User: The target is the bacterial ribosomal silencing factor RsfS.

Target sequence: MAFRRGICLGETPQEAARLAGTLALSKKAQDVVVLDLRKLSPLVDFFVIATGGSDIQVRAIADAIVDGLGERGVTAWHVEGYRYGRWVLLDYVDFVVHIFRSDARGFYALERLWGDAAREEIV

Starting minibinder: NNYEKLFFGLMMGTLMLYRMARKGLVTREEFEKAMKELSEGIKKLPPEDAEQLREFHERVREEFEKSQ

Predicted starting complex, target first:
């Protein structure tokens, strides 16, 4: 359950995570999934994972998520890796968005690390 | 390649340490040990990757000190 001041006006953390995935698709992200970590980790409730084909597309995906969630009153607590565009991390307290460039292997390693998590593809 | 695996592990380790620190799940001794190990790992990365993780590593320290 969310305990942080990442205020989600009208959405649960899970609904906001799913919306982040949908926003990623608006910029043609590939392999968009939500991992539900609530039964596996006390540290975070959901991961949202998306892949872009280039650093430019990775940053565009990040922008779409930040802007779209921001319109709903959901603000990232901190952002890492944006200017590099290889692995961008958007931390929304209750969930964390991971946007990988396709040649980075983190997407596969991340899902393998959390292989027991309930997994939802966003299409 | 080995650098991608190292980068992944260090990024994930840094993120988890950050969130453990926020939840009060680490003592200062545990925090300092983990931060040192992360820093040593970061030095093994190509410069651009190391810079990205060093920025995150510094933010983790800033947040831990605020929570004290």
């Amino acid at each position: 359950m969310a305990f942080r001041r990442g205020i989600c006006l009208g959405e649960t953390p899970q609904e906001a995570a799913r919306l982040a995935g949908t926003l990623a698709l608006s910029k043609k992200a590939q392999d968009v999934v939500v991992l539900d970590l609530r039964k596996l980790s006390p540290l975070v409730d959901f991961f949202v994972i998306a892949t872009g084909g280039s650093d430019i597309q990775v940053r565009a995906i990040a922008d779409a998520i930040v802007d779209g969630l921001g319109e709903r009153g959901v603000t990232a607590w901190h952002v890492e890796g944006y200017r590099y565009g290889r692995w961008v991390l958007l931390d929304y307290v209750d969930f964390v968005v991971h946007i990988f460039r396709s040649d980075a292997r983190g997407f596969y390693a991340l899902e393998r690390l959390w292989g027991d998590a309930a997994r939802e593809e966003i299409v | 390649n080995n650098y991608e695996k190292l980068f992944f592990g260090l990024m994930m380790g840094t993120l988890m340490l950050y969130r453990m620190a926020r939840k009060g799940l680490v003592t200062r001794e545990e925090f300092e040990k983990a931060m040192k190990e992360l820093s040593e790992g970061i030095k093994k990365l190509p410069p651009e990757d190391a810079e990205q993780l060093r920025e995150f590593h510094e933010r983790v320290r800033e947040e831990f000190e605020k929570s004290q």

Expert: All the structures and outcomes here are computational predictions, and none comes from an experiment.

User: What does F8A do in the binder's first helix?

Expert: It ranks far better and becomes the current lead. Phe8 lies against the target's Trp87, Gly106, Ala109 and Leu110, whereas alanine reaches only Trp87. Binder Met16 now meets target Trp114, while binder Lys23 leaves target Leu43. The rigid ring may keep the helix from settling comfortably, despite all it touches.

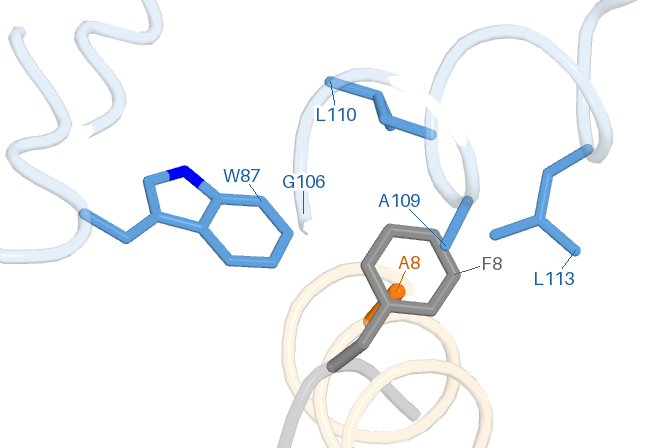
F8A, with the old side chain in gray, the new one in orange, and target residues including Trp87, Gly106 and Leu110 in blue. Only one of the repeated predictions is pictured each time, with dashes for its possible hydrogen bonds; a bond that most other predictions lack is treated as absent in the text.

User: What about F7K together with E55I?

Expert: That mutant ranks far worse, so the lead stays. Lys7 still touches target Trp87, as the phenylalanine does, but brings a positive charge near target Arg86. In the third helix, Ile55 keeps contact with target Tyr84 but loses the glutamate's hydrogen bond to it and its salt bridge to target Arg83. Either change could be responsible.

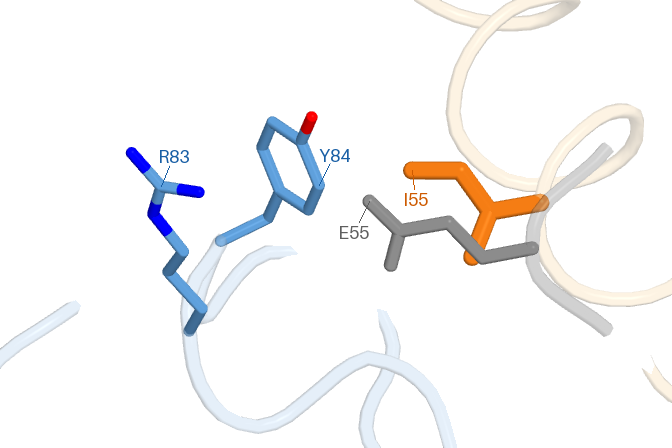
E55I beside target Arg83 and Tyr84.

User: And R22L?

Expert: The calculation disfavors it, and it is dropped. Arginine and leucine both rest against target Trp77, so the contacts leave the decline unexplained.

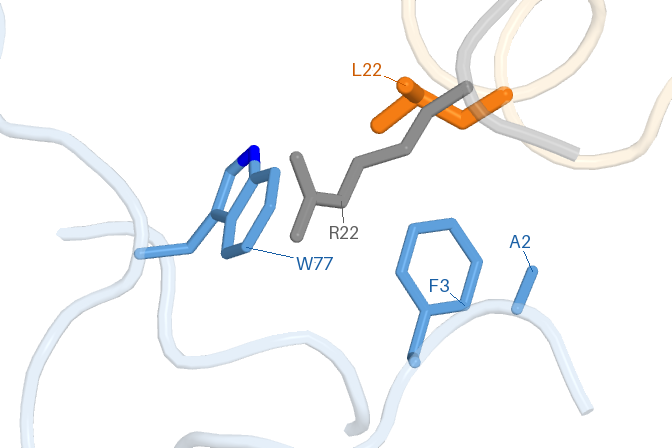
R22L with target Ala2, Phe3 and Trp77.

User: How does R59S fare?

Expert: It is expected to be a much weaker binder and is not kept. Arg59 lies along target Glu80 and forms a salt bridge with it, while serine offers only a hydrogen bond. Binder Phe56 also shifts from target His78 to Leu89. A short, neutral side chain is probably a poor substitute for the charge pair.

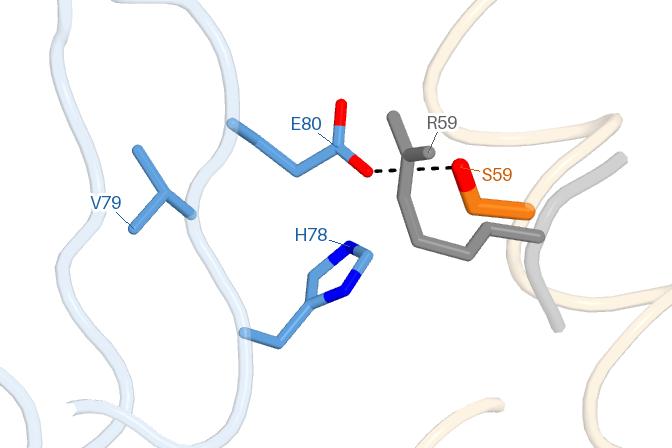
R59S near target His78, Val79 and Glu80.

User: What happens with E51R?

Expert: It ranks worse, leaving the lead unchanged. Glu51 forms a salt bridge with target Arg83 and both packs against and hydrogen-bonds to target Tyr84. Arginine only grazes Tyr84, and some packing along the binder's first helix disappears too. A positive charge likely suits the neighborhood of Arg83 poorly.

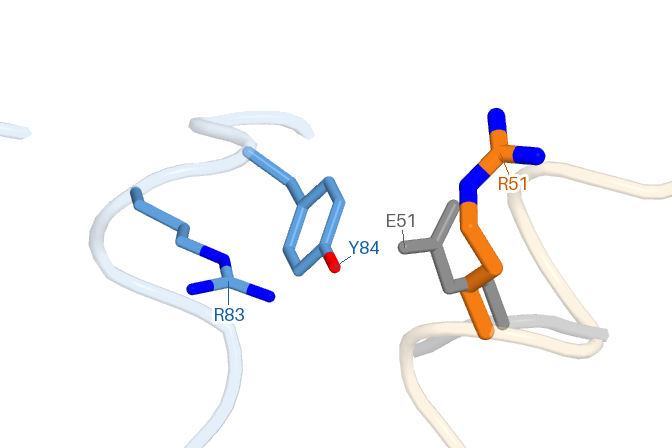
E51R next to target Arg83 and Tyr84.

User: What about Y18K?

Expert: This mutant is expected to be a stronger binder and takes over as the current lead, with Ala8 retained. Tyr18 simply leans on the target's Trp77 and His78. Lysine preserves that packing and adds a hydrogen bond to His78 and a salt bridge to target Asp91. Its long chain and charged tip appear to suit a site that is both aromatic and acidic.

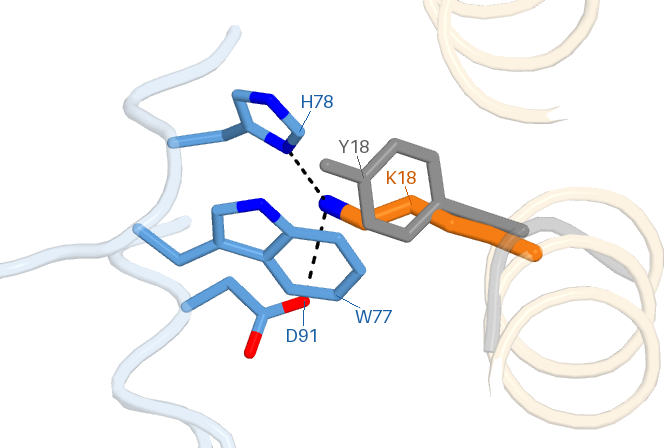
Y18K among target Trp77, His78 and Asp91.

User: Suppose E48W and R59M are made together?

Expert: The pair is strongly disfavored by the calculation and is discarded. Trp48 sits against target Tyr84, just as the glutamate does. Met59 still touches target His78 but loses the packing and salt bridge with target Glu80, and binder Gln52 loses its hydrogen bond to the backbone of target Trp87. The earlier serine result casts suspicion on the missing Arg59 charge, though the tryptophan may contribute.

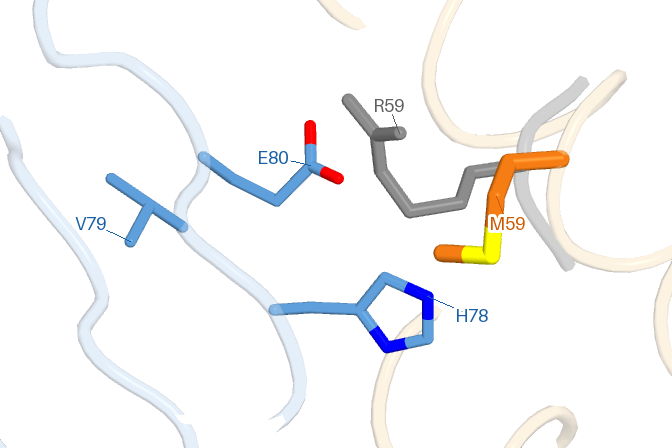
R59M alongside target His78, Val79 and Glu80.

User: And T14S with R19L?

Expert: This one ranks better, and both changes join Ala8 and Lys18 in the current lead. Neither threonine nor serine at binder position 14 makes lasting contact with the target. Leu19 keeps the arginine's packing on target Leu43 and Val44, but gives up its backbone hydrogen bonds to Leu43 and Val93, its packing on Val93 and its salt bridge to target Asp91.

Binder Arg22 now pairs with Asp91 instead, and binder Glu63 and Lys66 engage target Trp77. Leucine may suit the hydrophobic loop while a neighbor takes over the charge pairing, but the two changes cannot be credited separately.

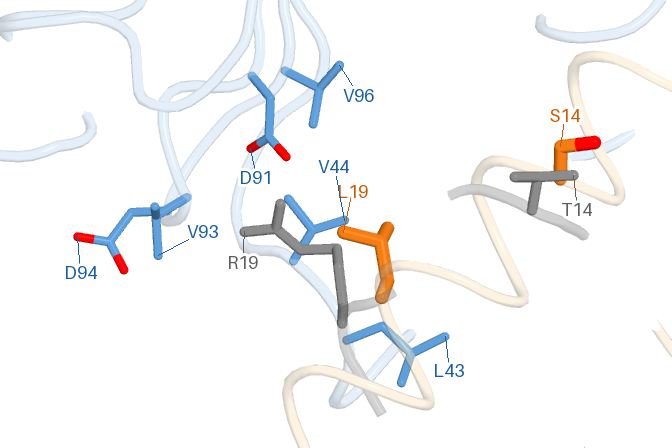
R19L and T14S, with target residues including Leu43, Val44, Asp91 and Val93.

User: What does F56M do?

Expert: It ranks about the same, so the lead keeps Phe56. Phenylalanine touches the target's Glu80 and Leu89, and methionine only Glu80. The salt bridge between binder Glu4 and target Arg86 also disappears. Neither lost contact seems essential.

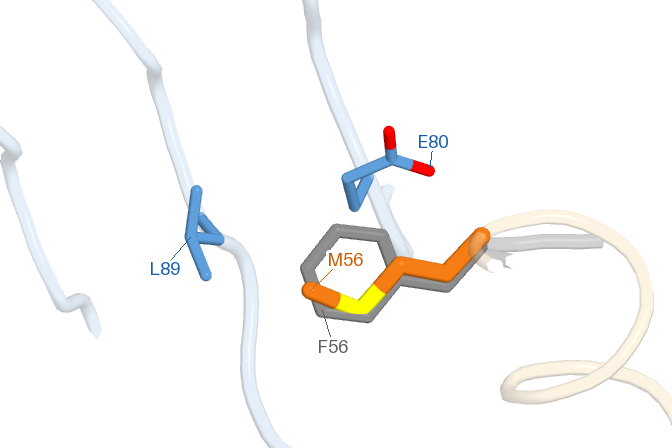
F56M with target Glu80 and Leu89.

User: How about K18R plus E48Q?

Expert: A weaker binder is expected, and neither change is kept. Arg18 retains the salt bridge to target Asp91 and adds one to target Glu80, but loses the lysine's hydrogen bond and packing with target His78. Gln48 has less contact with target Tyr84 than the glutamate does. The His78 loss is a plausible cause, although this mutant does not isolate it.

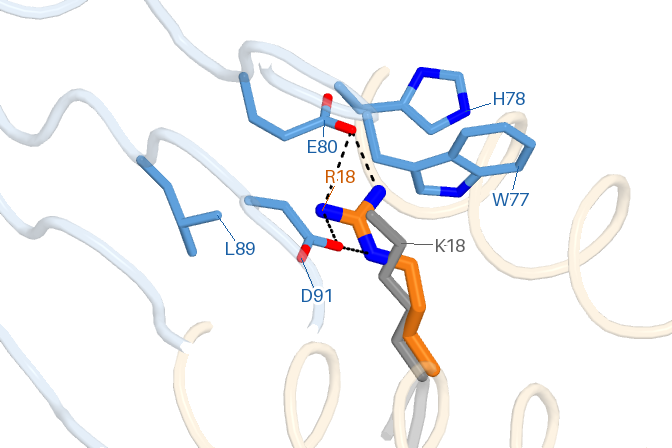
K18R amid target His78, Glu80 and Asp91.

User: And E48T alone?

Expert: The ranking is essentially unchanged, and the lead stands. Threonine rests on target Tyr84 as glutamate does, suggesting that this contact needs no negative charge. Binder Glu4 again loses its salt bridge to target Arg86 without evident cost.

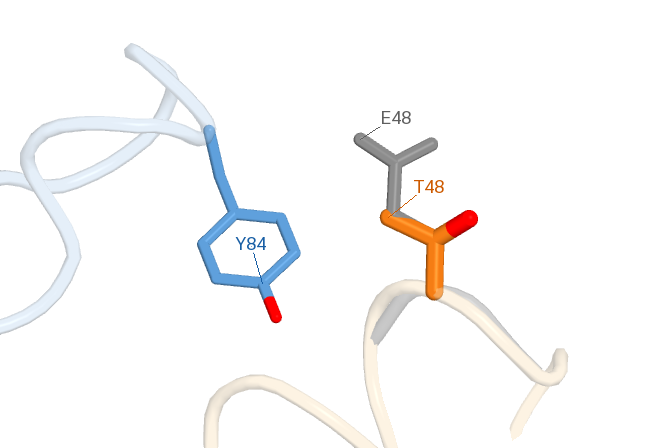
E48T beside target Tyr84.

User: What comes of E4D with E62D?

Expert: The calculation has no real preference, so both glutamates stay. Asp4 keeps the salt bridge to target Arg86 but no longer packs against target Arg105. Binder position 62 only brushes target His78 with either residue. Shortening these acids appears to be tolerated.

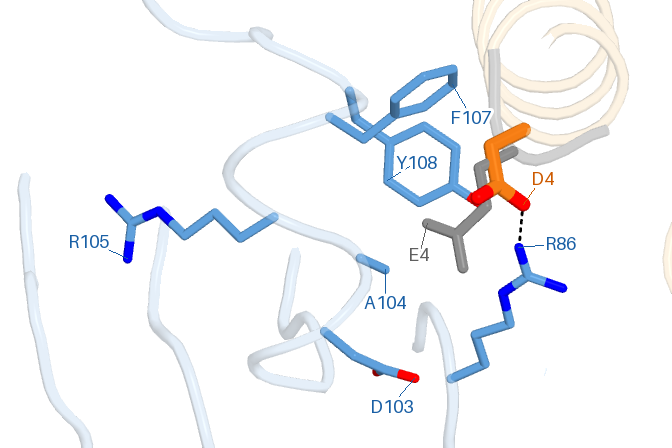
E4D near target residues including Arg86 and Arg105.

User: What about A8M?

Expert: It ranks level with the current lead and is not adopted. Ala8 by now makes only glancing contact with the target's Trp87 and Gly106, while methionine packs against both. A flexible chain seems to fit where the rigid phenylalanine is disfavored, but filling the space brings no predicted gain.

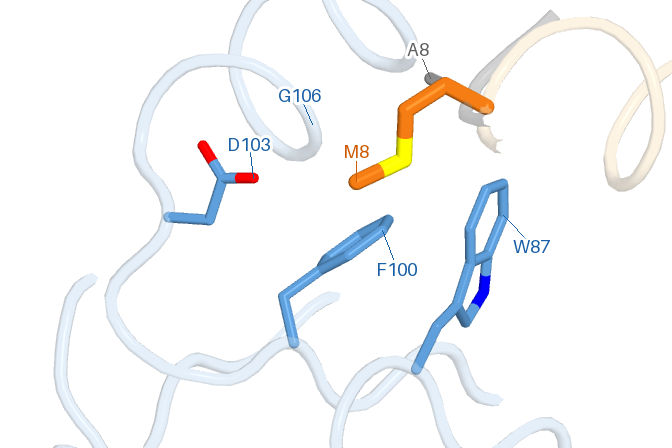
A8M with target residues including Trp87 and Gly106.

User: And M12F?

Expert: Predicted binding is about the same, so Met12 remains. Methionine touches the target's Trp87 and Leu110. Phenylalanine keeps Leu110 and trades Trp87 for target Leu113 and Trp114. This hydrophobic patch apparently accepts either arrangement.

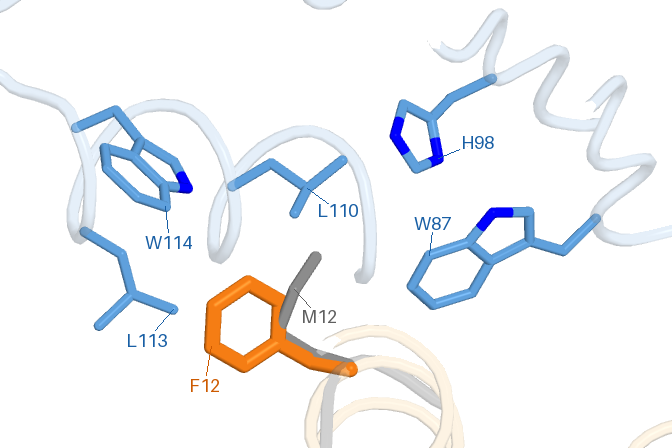
M12F among target Trp87, Leu110, Leu113 and Trp114.

User: How does E48I compare?

Expert: It is neither favored nor disfavored, and the lead is unchanged. Isoleucine lies against target Tyr84, like glutamate and threonine. A more hydrophobic side chain seems to add nothing here.

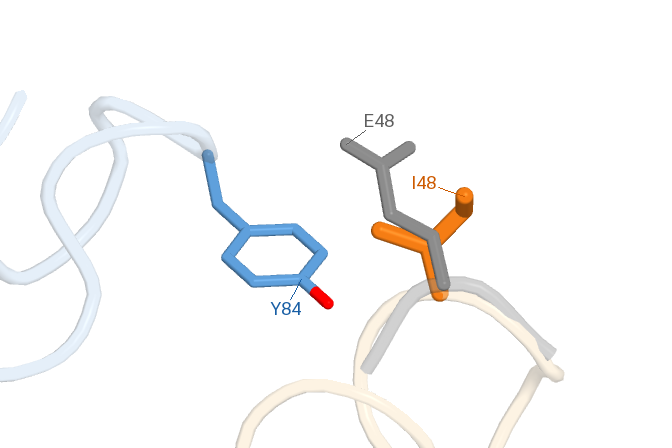
E48I next to target Tyr84.

User: What does E63R do?

Expert: It ranks far worse and is set aside. Glu63 hydrogen-bonds to target Trp77, whereas arginine only packs against it, and binder Lys66 loses its own contact with that ring. Glutamate can accept a hydrogen bond from the indole NH and arginine cannot, which may explain the drop. Repulsion from nearby Lys66 could add to it.

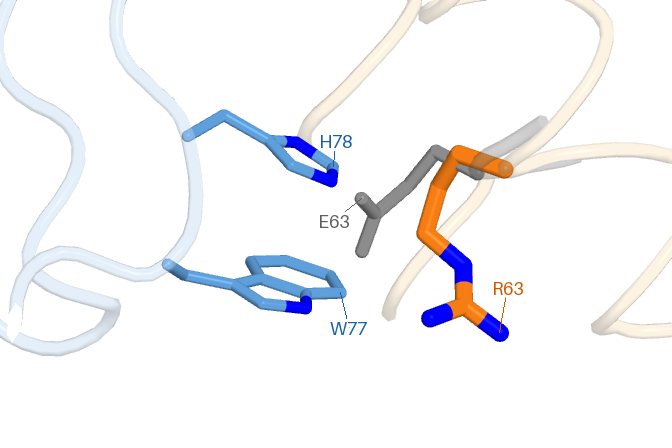
E63R near target Trp77 and His78.

User: Which design is best overall?

Expert: The mutant carrying F8A, T14S, Y18K and R19L. It ranks far better than the starting design, and its interface is predicted with confidence.

Final sequence: NNYEKLFAGLMMGSLMLKLMARKGLVTREEFEKAMKELSEGIKKLPPEDAEQLREFHERVREEFEKSQ

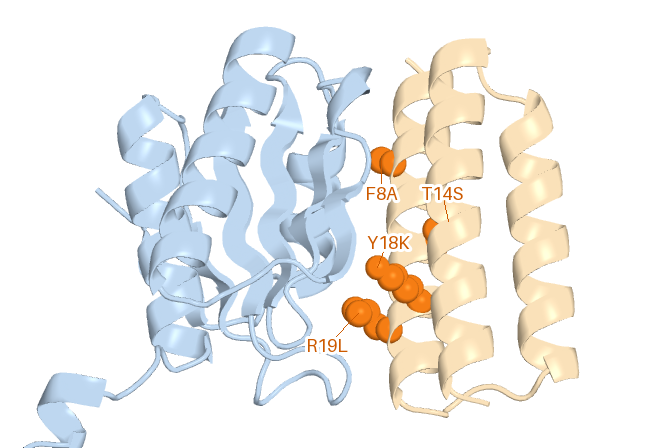
The whole final complex, with the target in pale blue, the binder in pale orange and the side chains that differ from the start as orange spheres.

User: So what does this target want from a binder?

Expert: The predictions favor a hydrophobic first helix combined with well-placed charges. In the modelled complex, binder Phe7, Met11, Met12, Leu15 and Met16 cover the target's Trp87, Leu110, Phe47, Leu89 and Trp114, though most of these binder residues are not varied on their own. Leu19 and Met20 meet the target's Leu43 loop. Binder position 8 does well with alanine or methionine and poorly with phenylalanine.

Among the binder's charged residues, the calculation favors Lys18 at target His78 and Asp91, Arg59 opposite target Glu80, and Glu63 as a hydrogen-bond acceptor for target Trp77. Arg22 is preferred to leucine and ends up paired with Asp91. Acidic residues at binder positions 51 and 55 appear to suit the target's Arg83 and Tyr84, although the evidence for 55 comes from a double change.

The predictions argue against removing the charge at binder position 59, reversing it at 51 or 63, and possibly placing lysine near target Arg86. Binder positions 12, 48 and 56 tolerate some substitutions, but extra contact alone does not reliably raise predicted affinity.